Reading substitutions in an antibody Fv against Blattabacterium thioredoxin

The target is thioredoxin from Blattabacterium: MLQEINDGNFEKLISESKNPVMVDFWAPWCAPCRALSILLEEIFSEYHTKVSVFKLNVDNNPKISSKYGIRSIPTMIFFKNGKKKDLHIGILSKEDIRKKLDALIVT

The starting Fv, with its heavy chain (HC) and light chain (LC) each numbered sequentially: VH: QVQLVQSGAEVKKPGASVKVSCKASGYSFTNSVLHWVRQAPGQGLEWMGYIYPFWDKKKYNEKFKGKATMTSDTSASTAYMELSSLRSDDTAVYYCARPRKYRFNLFDYWGQGTTVTVSS VL: DIVMTQSPSTLSASVGDRVTITCKASQSIFKELAWYQQKPGKAPKLLISDANKLESGVPSRFSGSGSGTEFTLTISSLQPDDFATYFCQQAYYVSTTFGQGTKLEIK

Predicted starting complex, target first:
């Protein structure tokens, strides 16, 4: 199960992570978000030692959602060394998610 | 409160270009997404792409890559769409549209449309 | 690309009639379907989101139903103001697509 993060711990978790970080911005009422969550749970078992994968519920976390300009869900933001590296809006296939995570690890 | 006001109708000859504007008011232009949608005469609606100023991101429908160029001026709260190398089948009404927060493709605000007519 | 197919293309009806417009998606979009109304010379107006949720200010004679691949828009008692063109839209993918439209004409 992927770890939920919130307005209170987001910045610390991103800045202190030794691994690259991917954050999935979502909500329970969002059908494509729920579909993406299933894919991410499967992928997490492959990547959990190489990438930190978190979820943030936009209904409960307006400060971080506003700070990062989240106007659409699902949205994935990719961080490395505390810095934003990439953003994807919408659902991705499992293969495309792997490609983005592999690129994040190498760069 | 939220308004999208587009530039006026244009009549162009084949081979010319046209730049349609969409001025936004009543919301934070930079922190929102703006879509472009076209409607050829007597036809349905066709999504052309979006611009997302906060992330400096754009996405085009593949059909319009090379034809359409989307830009924005955040200081003027204005989005632009330029159509190049115009052909008669580019004749259409072009709309800008804003989606609802967190509902990327639910267009709850539309511009009035800009008619572009391409005739020889 | 998800193809959205509406039927019928044109519908002739009288004031007071019950009318139904159908929309079929080429693959499942869950409940991520919207209906728009467009009058001549005007921009489309969002009527229904999430297959069955009426937008603010939309008369209760409008209703939507369906999920997965098949959806309907129903007007329970047609009024003069309802003669327009209606479009369905899949809102599941970022690359959104519309049905070809249904023109509702007065008989």
């Amino acid at each position: 199960m992927l770890q939920e993060i919130n307005d209170g711990n987001f910045e610390k978790l991103i800045s202190e992570s030794k691994n690259p970080v991917m954050v999935d911005f979502w909500a329970p009422w969002c059908a494509p978000c729920r579909a993406l969550s299933i894919l991410l749970e499967e992928i997490f078992s492959e990547y959990h030692t190489k990438v930190s994968v978190f979820k943030l519920n936009v209904d409960n976390n307006p400060k971080i959602s506003s700070k990062y300009g989240i106007r659409s869900i699902p949205t994935m933001i990719f961080f490395k060394n505390g810095k934003k590296k990439d953003l994807h809006i919408g659902i991705l296939s499992k293969e495309d998610i792997r490609k983005k995570l592999d690129a994040l690890i190498v760069t | 409160q939220v308004q999208l006001v587009q530039s006026g109708a244009e009549v162009k000859k084949p081979g010319a270009s046209v730049k349609v504007s969409c001025k936004a008011s009543g919301y934070s232009f930079t922190n929102s997404v703006l879509h472009w949608v076209r409607q050829a005469p007597g036809q349905g609606l066709e999504w052309m792409g979006y611009i997302y100023p906060f992330w400096d991101k754009k996405k085009y429908n593949e059909k319009f890559k090379g034809k359409a160029t989307m830009t924005s001026d955040t200081s003027a709260s204005t989005a632009y769409m330029e159509l190049s190398s115009l052909r008669s089948d580019d004749t259409a009404v072009y709309y800008c549209a804003r989606p609802r927060k967190y509902r990327f493709n639910l267009f709850d605000y539309w511009g009035q449309g800009t008619t572009v007519t391409v005739s020889s | 690309d998800i193809v959205m197919t509406q039927s019928p293309s044109t519908l002739s009806a009288s004031v007071g009639d019950r009318v139904t417009i159908t929309c079929k998606a080429s693959q499942s979009i869950f409940k991520e379907l919207a209906w728009y109304q467009q009058k001549p010379g005007k921009a489309p107006k969002l009527l229904i989101s999430d297959a069955n949720k009426l937008e603010s200010g939309v008369p209760s004679r409008f209703s939507g139903s369906g999920s997965g691949t098949e959806f309907t828009l129903t007007i329970s008692s047609l009024q003069p103001d309802d003669f327009a063109t209606y479009f369905c839209q899949q809102a599941y993918y970022v690359s959104t697509t519309f049905g070809q439209g249904t023109k509702l004409e007065i008989k």

All structures and all shifts in binding described here are computed predictions, and none has been checked by experiment.

Problem: How do HC Val33Phe in CDR-H1 and LC Tyr92Phe in CDR-L3 together affect the starting design?

Solution: The modelled interface improves, and this mutant becomes the running best. HC Val33 has no steady target contact, whereas Phe33 reaches target Arg71, Ser72 and Ile89. LC Phe92 meets target Ala31 and Pro32 as the tyrosine does. Elsewhere, HC Tyr52 trades packing against target Ile89 for Gly69, HC Lys57 loses its salt bridge to target Asp86, and HC Arg98 is no longer near the like charge of target Arg71. The new HC ring plausibly fills a gap, but neither substitution can be credited separately.

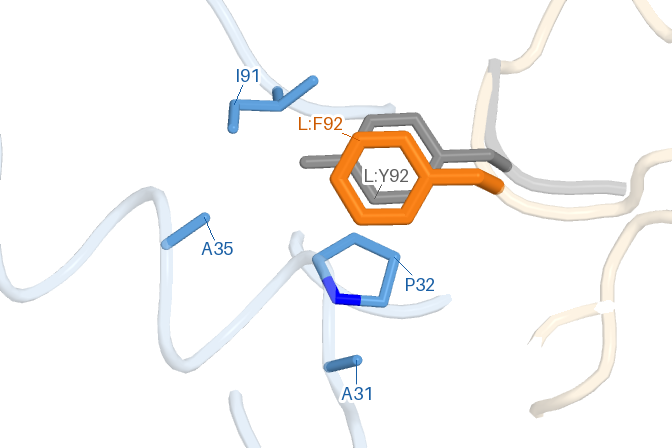
LC Tyr92Phe is shown with the old side chain in gray, the new one in orange, and target Ala31, Pro32, Ala35 and Ile91 in blue. Only one of the repeated predictions is pictured each time, with dashes for its possible hydrogen bonds; the discussion ignores those that don't recur across predictions.

Problem: What follows from LC Phe92Leu and LC Tyr93Asn, side by side in CDR-L3?

Solution: The mutant is predicted to bind far worse. In the running best, LC Phe92 covers target Ala31 and Pro32, and LC Tyr93 rests against target Ile91. The mutant cannot be placed reliably, so its contacts are unknown, but removing both rings probably leaves these nonpolar patches poorly covered.

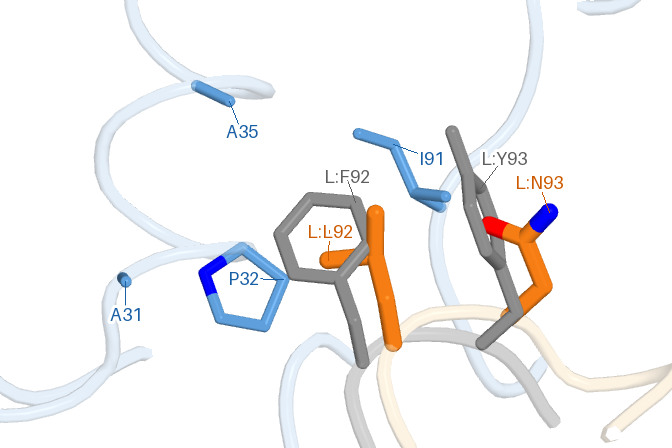
LC Phe92Leu and LC Tyr93Asn appear with target Ala31, Pro32, Ala35 and Ile91.

Problem: What does LC Val94Thr, one step further along that loop, do?

Solution: It is predicted to be neutral and is not carried forward. Threonine keeps valine's contact with target Ile89, although LC Phe30 loses touch with target Ala31. The two side chains share a size and branched shape, which may matter more here than polarity.

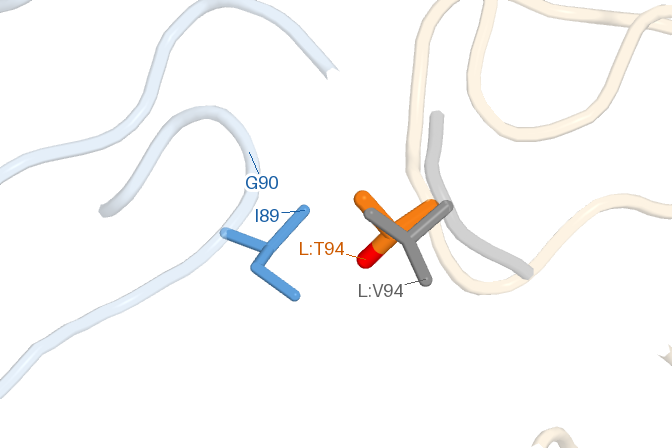
LC Val94Thr is drawn beside target Ile89 and Gly90.

Problem: How does HC Ser32Gly in CDR-H1 fare?

Solution: Predicted binding is about the same, and the running best stands. The serine only grazes target Arg71, and glycine makes no steady contact, while HC Arg98 comes close to that arginine again. The serine side chain seems to contribute little.

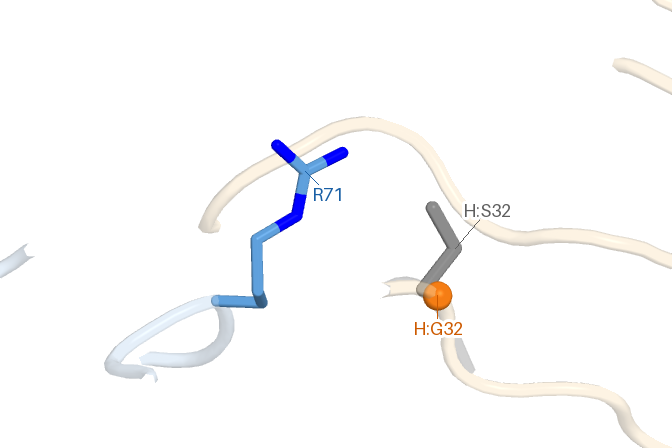
HC Ser32Gly is shown with target Arg71.

Problem: And what about HC Ser32Tyr at the same position?

Solution: The modelled interface deteriorates. Where serine hardly reaches target Arg71, tyrosine lies against it and forms a hydrogen bond, but LC Phe92 loses its contact with target Ala31. Accommodating the ring may shift the binder, so that a local gain carries a cost elsewhere.

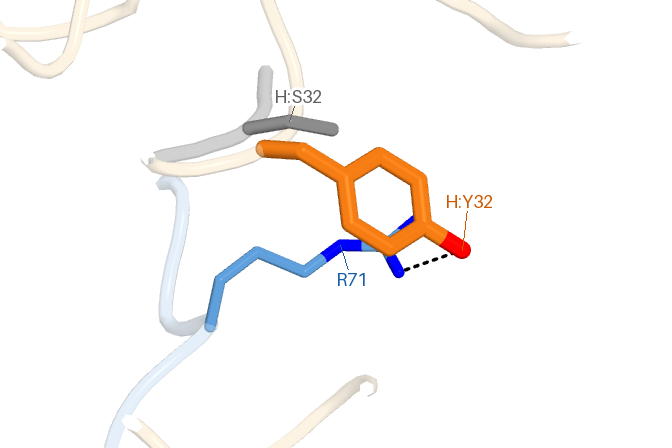
HC Ser32Tyr is shown with target Arg71.

Problem: What is the effect of HC Tyr52Leu in CDR-H2?

Solution: It is predicted to be strongly deleterious. HC Tyr52 hydrogen-bonds to the backbone of target Gly69 and sits against both that residue and target Arg71. The mutant has no trustworthy pose. Leucine offers neither a hydroxyl nor a flat ring, and either loss could be responsible.

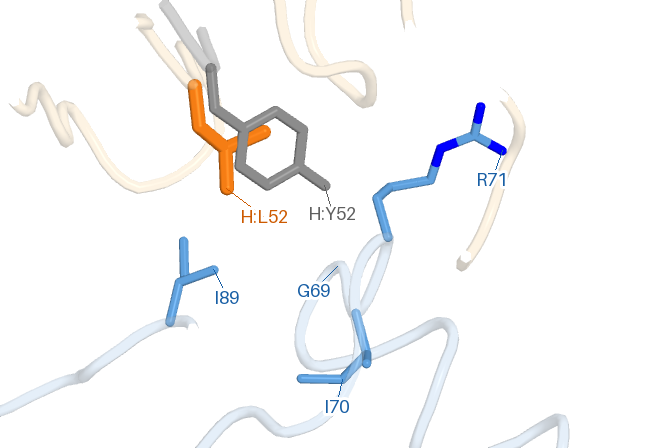
HC Tyr52Leu appears with target Gly69, Ile70, Arg71 and Ile89.

Problem: What happens when HC Arg103Asn in CDR-H3 is paired with LC Val94Ile?

Solution: Predicted binding is much worse. HC Arg103 lies against target Trp29 and LC Val94 against target Ile89, while the mutant's contacts cannot be assigned with confidence. Asparagine may be too short to cover the indole, or isoleucine may crowd its site, and the pair cannot tell us which.

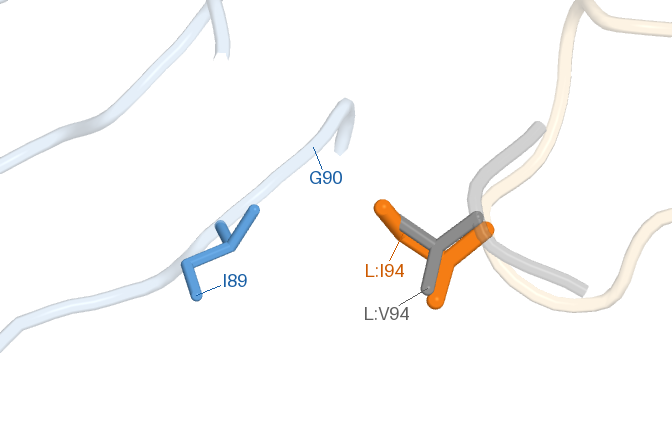
LC Val94Ile is drawn beside target Ile89 and Gly90.

Problem: How does the combination of HC Trp55Tyr in CDR-H2 and HC Arg103Val compare with the running best?

Solution: It is predicted to bind worse. HC Tyr55 keeps tryptophan's hydrogen bond to the backbone of target Tyr68 and its contacts with target Lys84 and Leu87, but no longer packs against Tyr68. HC Val103 still touches target Trp29. Meanwhile, HC Tyr52 loses its packing against target Gly69, and HC Tyr102 gains a backbone hydrogen bond with target Ile73. Both new side chains are smaller and may bury less surface.

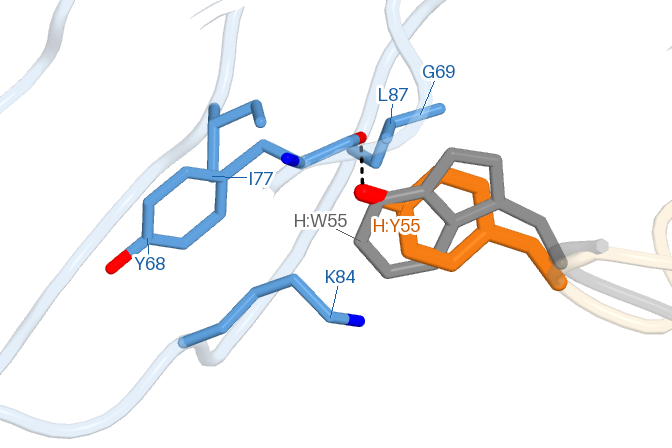
HC Trp55Tyr is shown among target Tyr68, Gly69, Ile77, Lys84 and Leu87.

Problem: What comes of HC Lys57Tyr in CDR-H2 with HC Tyr102Leu in CDR-H3?

Solution: The pair is predicted to be deleterious. HC Tyr57 touches target Leu87 and Ile89, as lysine does. HC Tyr102 spans target Trp29, Val58, Ile70, Arg71 and Ile73. Leucine keeps Trp29 and Arg71, including the backbone hydrogen bond to the latter, and adds target Ser72, but gives up the aliphatic residues. LC Phe92 also loses target Ala31. An underfilled hydrophobic pocket is a likely cause, though it is not isolated.

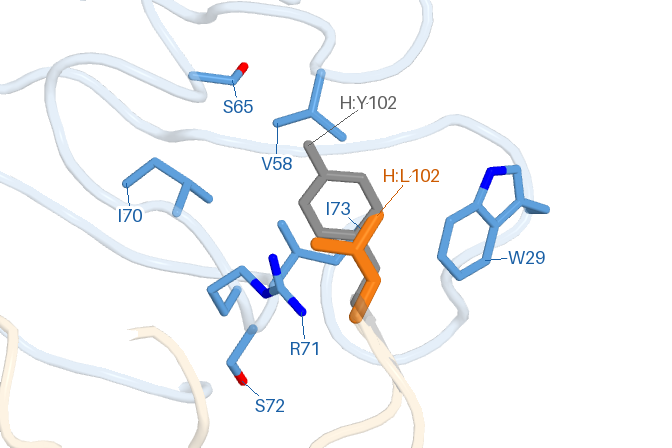
HC Tyr102Leu appears with target residues including Trp29, Val58, Ile70, Arg71 and Ile73.

Problem: Where do HC Trp55Ile and LC Phe92Ile take the design?

Solution: The modelled interface deteriorates sharply, leaving no dependable pose. The original rings serve separate patches, with HC Trp55 at target Tyr68, Lys84 and Leu87, and LC Phe92 at target Ala31 and Pro32. Isoleucine is also hydrophobic, but its compact branched shape may not replace a broad ring at one or both sites.

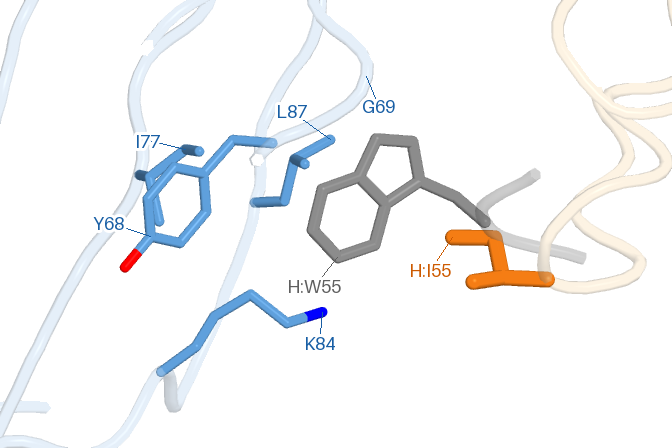
HC Trp55Ile is overlaid on the earlier design's pose, with target Tyr68, Ile77, Lys84 and Leu87.

Problem: What does HC Phe104Pro do in CDR-H3?

Solution: This mutant is predicted to bind far worse. HC Phe104 contacts target Ser72 and Ile89, and with proline the binder's placement becomes uncertain. Besides removing the aromatic ring, proline restricts the backbone and lacks an amide hydrogen, so it may distort the loop.

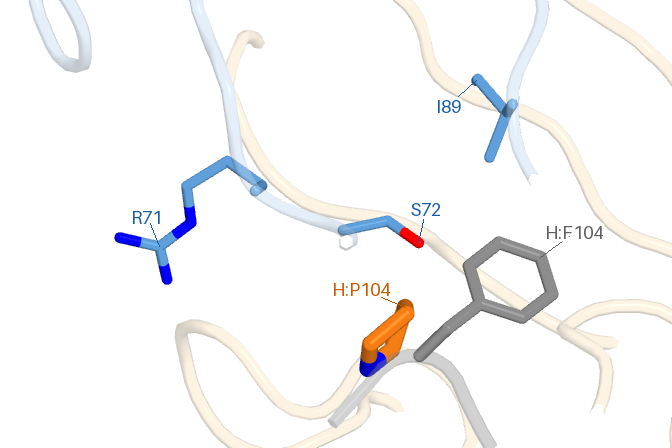
HC Phe104Pro is overlaid on the earlier design's pose, with target Arg71, Ser72 and Ile89.

Problem: How does the design respond to LC Val94Leu?

Solution: Predicted binding worsens. Leucine touches target Ile89 just as valine does, so the contacts do not explain the result. Given that threonine is tolerated, the site may prefer a side chain of valine's size.

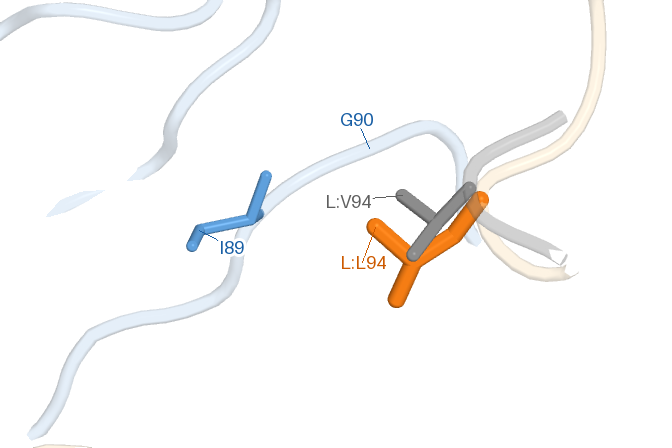
LC Val94Leu is drawn beside target Ile89 and Gly90.

Problem: What does HC Phe104Val do in CDR-H3?

Solution: This mutant is predicted to bind better and becomes the running best. Valine keeps the contact with target Ser72 and gives up target Ile89, while HC Lys57 gains a hydrogen bond to the backbone of target Leu87. With HC Phe33 already against target Ile89, a smaller residue may let the loops settle without the backbone constraints of proline.

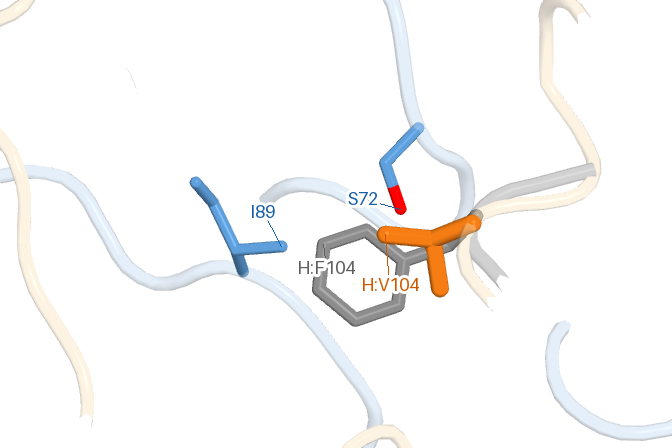
HC Phe104Val is shown with target Ser72 and Ile89.

Problem: What results from HC Lys101Asp in CDR-H3 together with LC Tyr93Met?

Solution: The combination is predicted to be strongly deleterious. HC Lys101 lies against target Arg71 despite their shared positive charge, and LC Tyr93 covers target Ile91. Aspartate might be expected to attract the arginine, yet no reliable pose emerges. Its short side chain may sacrifice packing, or the loss of the LC ring may dominate.

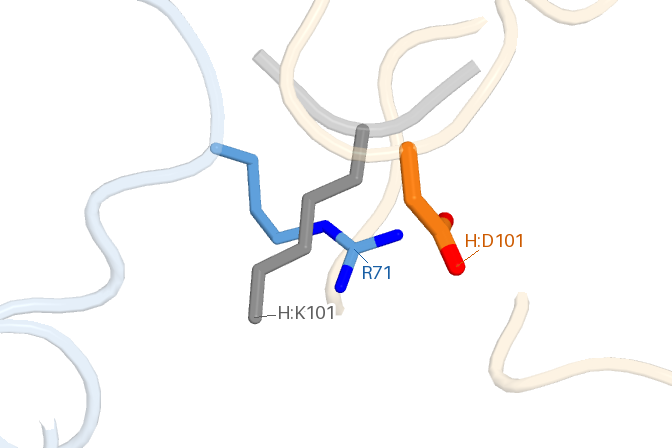
HC Lys101Asp is overlaid on the earlier design's pose, with target Arg71.

Problem: How do HC Tyr102Phe and HC Val104Pro fare together?

Solution: The modelled interface deteriorates greatly. HC Phe102 retains all of tyrosine's contacts, and HC Pro104 touches target Ser72 as valine does. HC Lys57 loses its hydrogen bond to the backbone of target Leu87, which hardly explains so large a change. The earlier proline mutant casts suspicion on HC Pro104, but the missing hydroxyl could matter too.

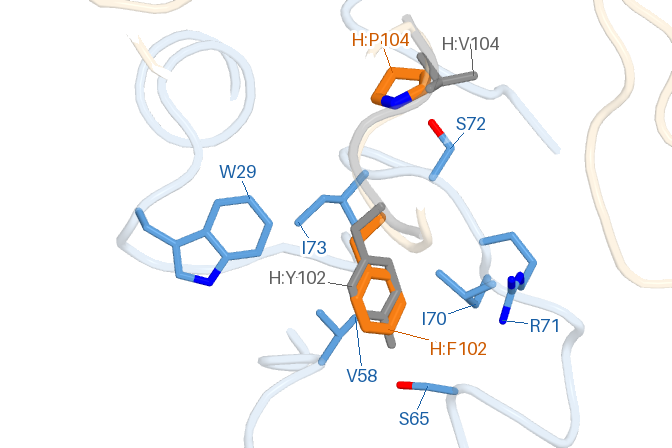
HC Tyr102Phe and HC Val104Pro appear with target residues including Trp29, Val58, Arg71, Ser72 and Ile73.

Problem: What is the effect of HC Trp55Leu with HC Tyr102Asp?

Solution: Far worse binding is predicted, and the complex cannot be modelled with confidence. Leucine cannot reproduce an indole's hydrogen bond to the backbone of target Tyr68. Aspartate would bring a charge to where tyrosine meets target Trp29, Val58, Ile70 and Ile73, and shedding water there is probably costly.

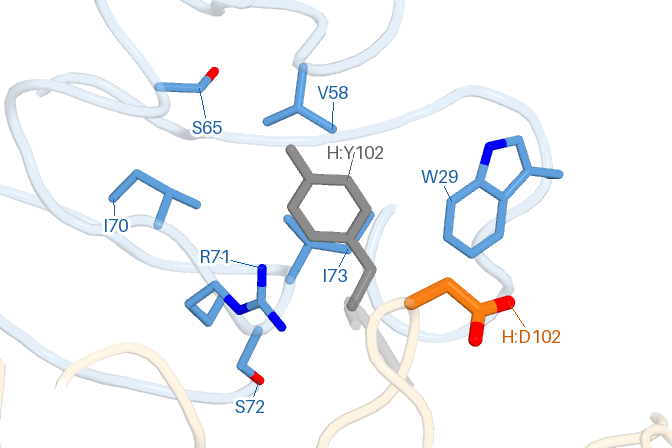
HC Tyr102Asp is overlaid on the earlier design's pose, with target Trp29, Val58, Ile70, Arg71 and Ile73.

Problem: What happens with HC Trp55Arg and HC Lys101Pro?

Solution: The pair is predicted to be highly deleterious, and its contacts are left uncertain. Arginine would put a positive charge where tryptophan rests against target Lys84 and Leu87. Proline removes the long side chain that meets target Arg71 and may reshape CDR-H3. Either could account for the result.

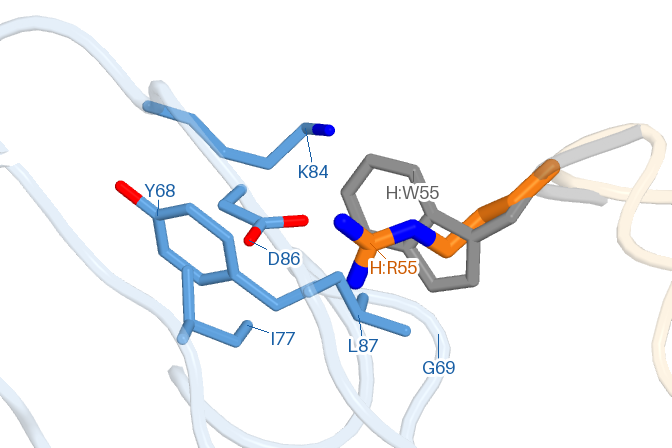
HC Trp55Arg is overlaid on the earlier design's pose, with target Tyr68, Lys84, Asp86 and Leu87.

Problem: How does HC Lys101Gln fare on its own?

Solution: It is predicted to bind worse. Glutamine stays against target Arg71 without lysine's like charge, and HC Tyr102 gains a contact with target Ser72. These changes look helpful and do not explain the outcome, so apparent repulsion is an unreliable guide here.

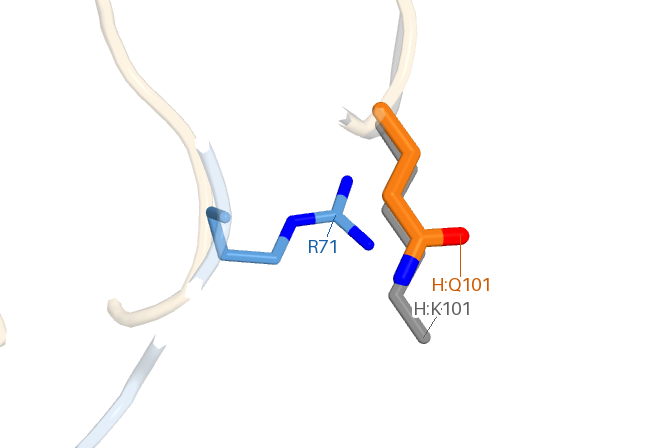
HC Lys101Gln is shown with target Arg71.

The overall best design carries HC Val33Phe, HC Phe104Val and LC Tyr92Phe. It is predicted to bind far better than the start, and its interface is modelled with moderate confidence.

Its sequence is: VH: QVQLVQSGAEVKKPGASVKVSCKASGYSFTNSFLHWVRQAPGQGLEWMGYIYPFWDKKKYNEKFKGKATMTSDTSASTAYMELSSLRSDDTAVYYCARPRKYRVNLFDYWGQGTTVTVSS VL: DIVMTQSPSTLSASVGDRVTITCKASQSIFKELAWYQQKPGKAPKLLISDANKLESGVPSRFSGSGSGTEFTLTISSLQPDDFATYFCQQAFYVSTTFGQGTKLEIK

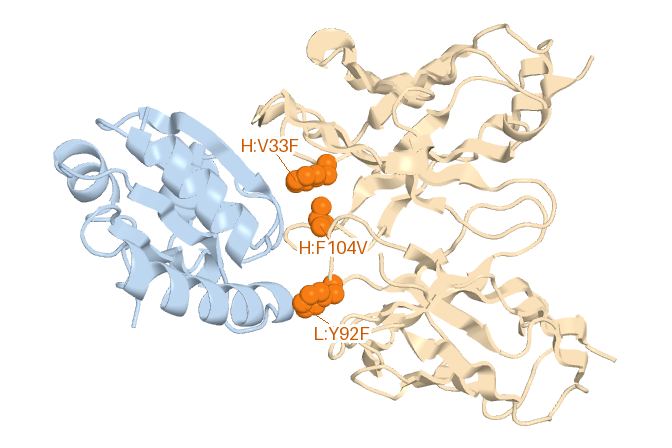
The whole final complex shows the target in pale blue, the binder in pale orange, and the side chains that differ from the start as orange spheres.

Against this target, the predictions favor aromatic side chains around the loop from Gly69 to Ile73, supported by hydrogen bonds to the target's backbone. HC Tyr102 fills the site formed by target Trp29, Val58, Ile70 and Ile73 and pairs its backbone with that of target Arg71. HC Phe33 spans target Arg71, Ser72 and Ile89. HC Tyr52 and HC Trp55 combine broad rings with hydrogen bonds to target Gly69 and Tyr68, respectively. LC Phe92 and LC Tyr93 cover the nonpolar target residues Ala31, Pro32 and Ile91. Among these aromatic positions only HC 52 is tested alone, so the other preferences are less certain.

The predictions also favor compact residues in places: valine at HC 104, valine or threonine at LC 94, and serine or glycine at HC 32. They support keeping HC Lys101 despite nearby target Arg71 and, more tentatively, HC Arg103 against target Trp29 and HC Lys57 by target Leu87. They disfavor proline at the CDR-H3 positions tried, extra bulk at HC 32 or LC 94, and aliphatic or charged replacements for the rings at HC 52, 55 and 102.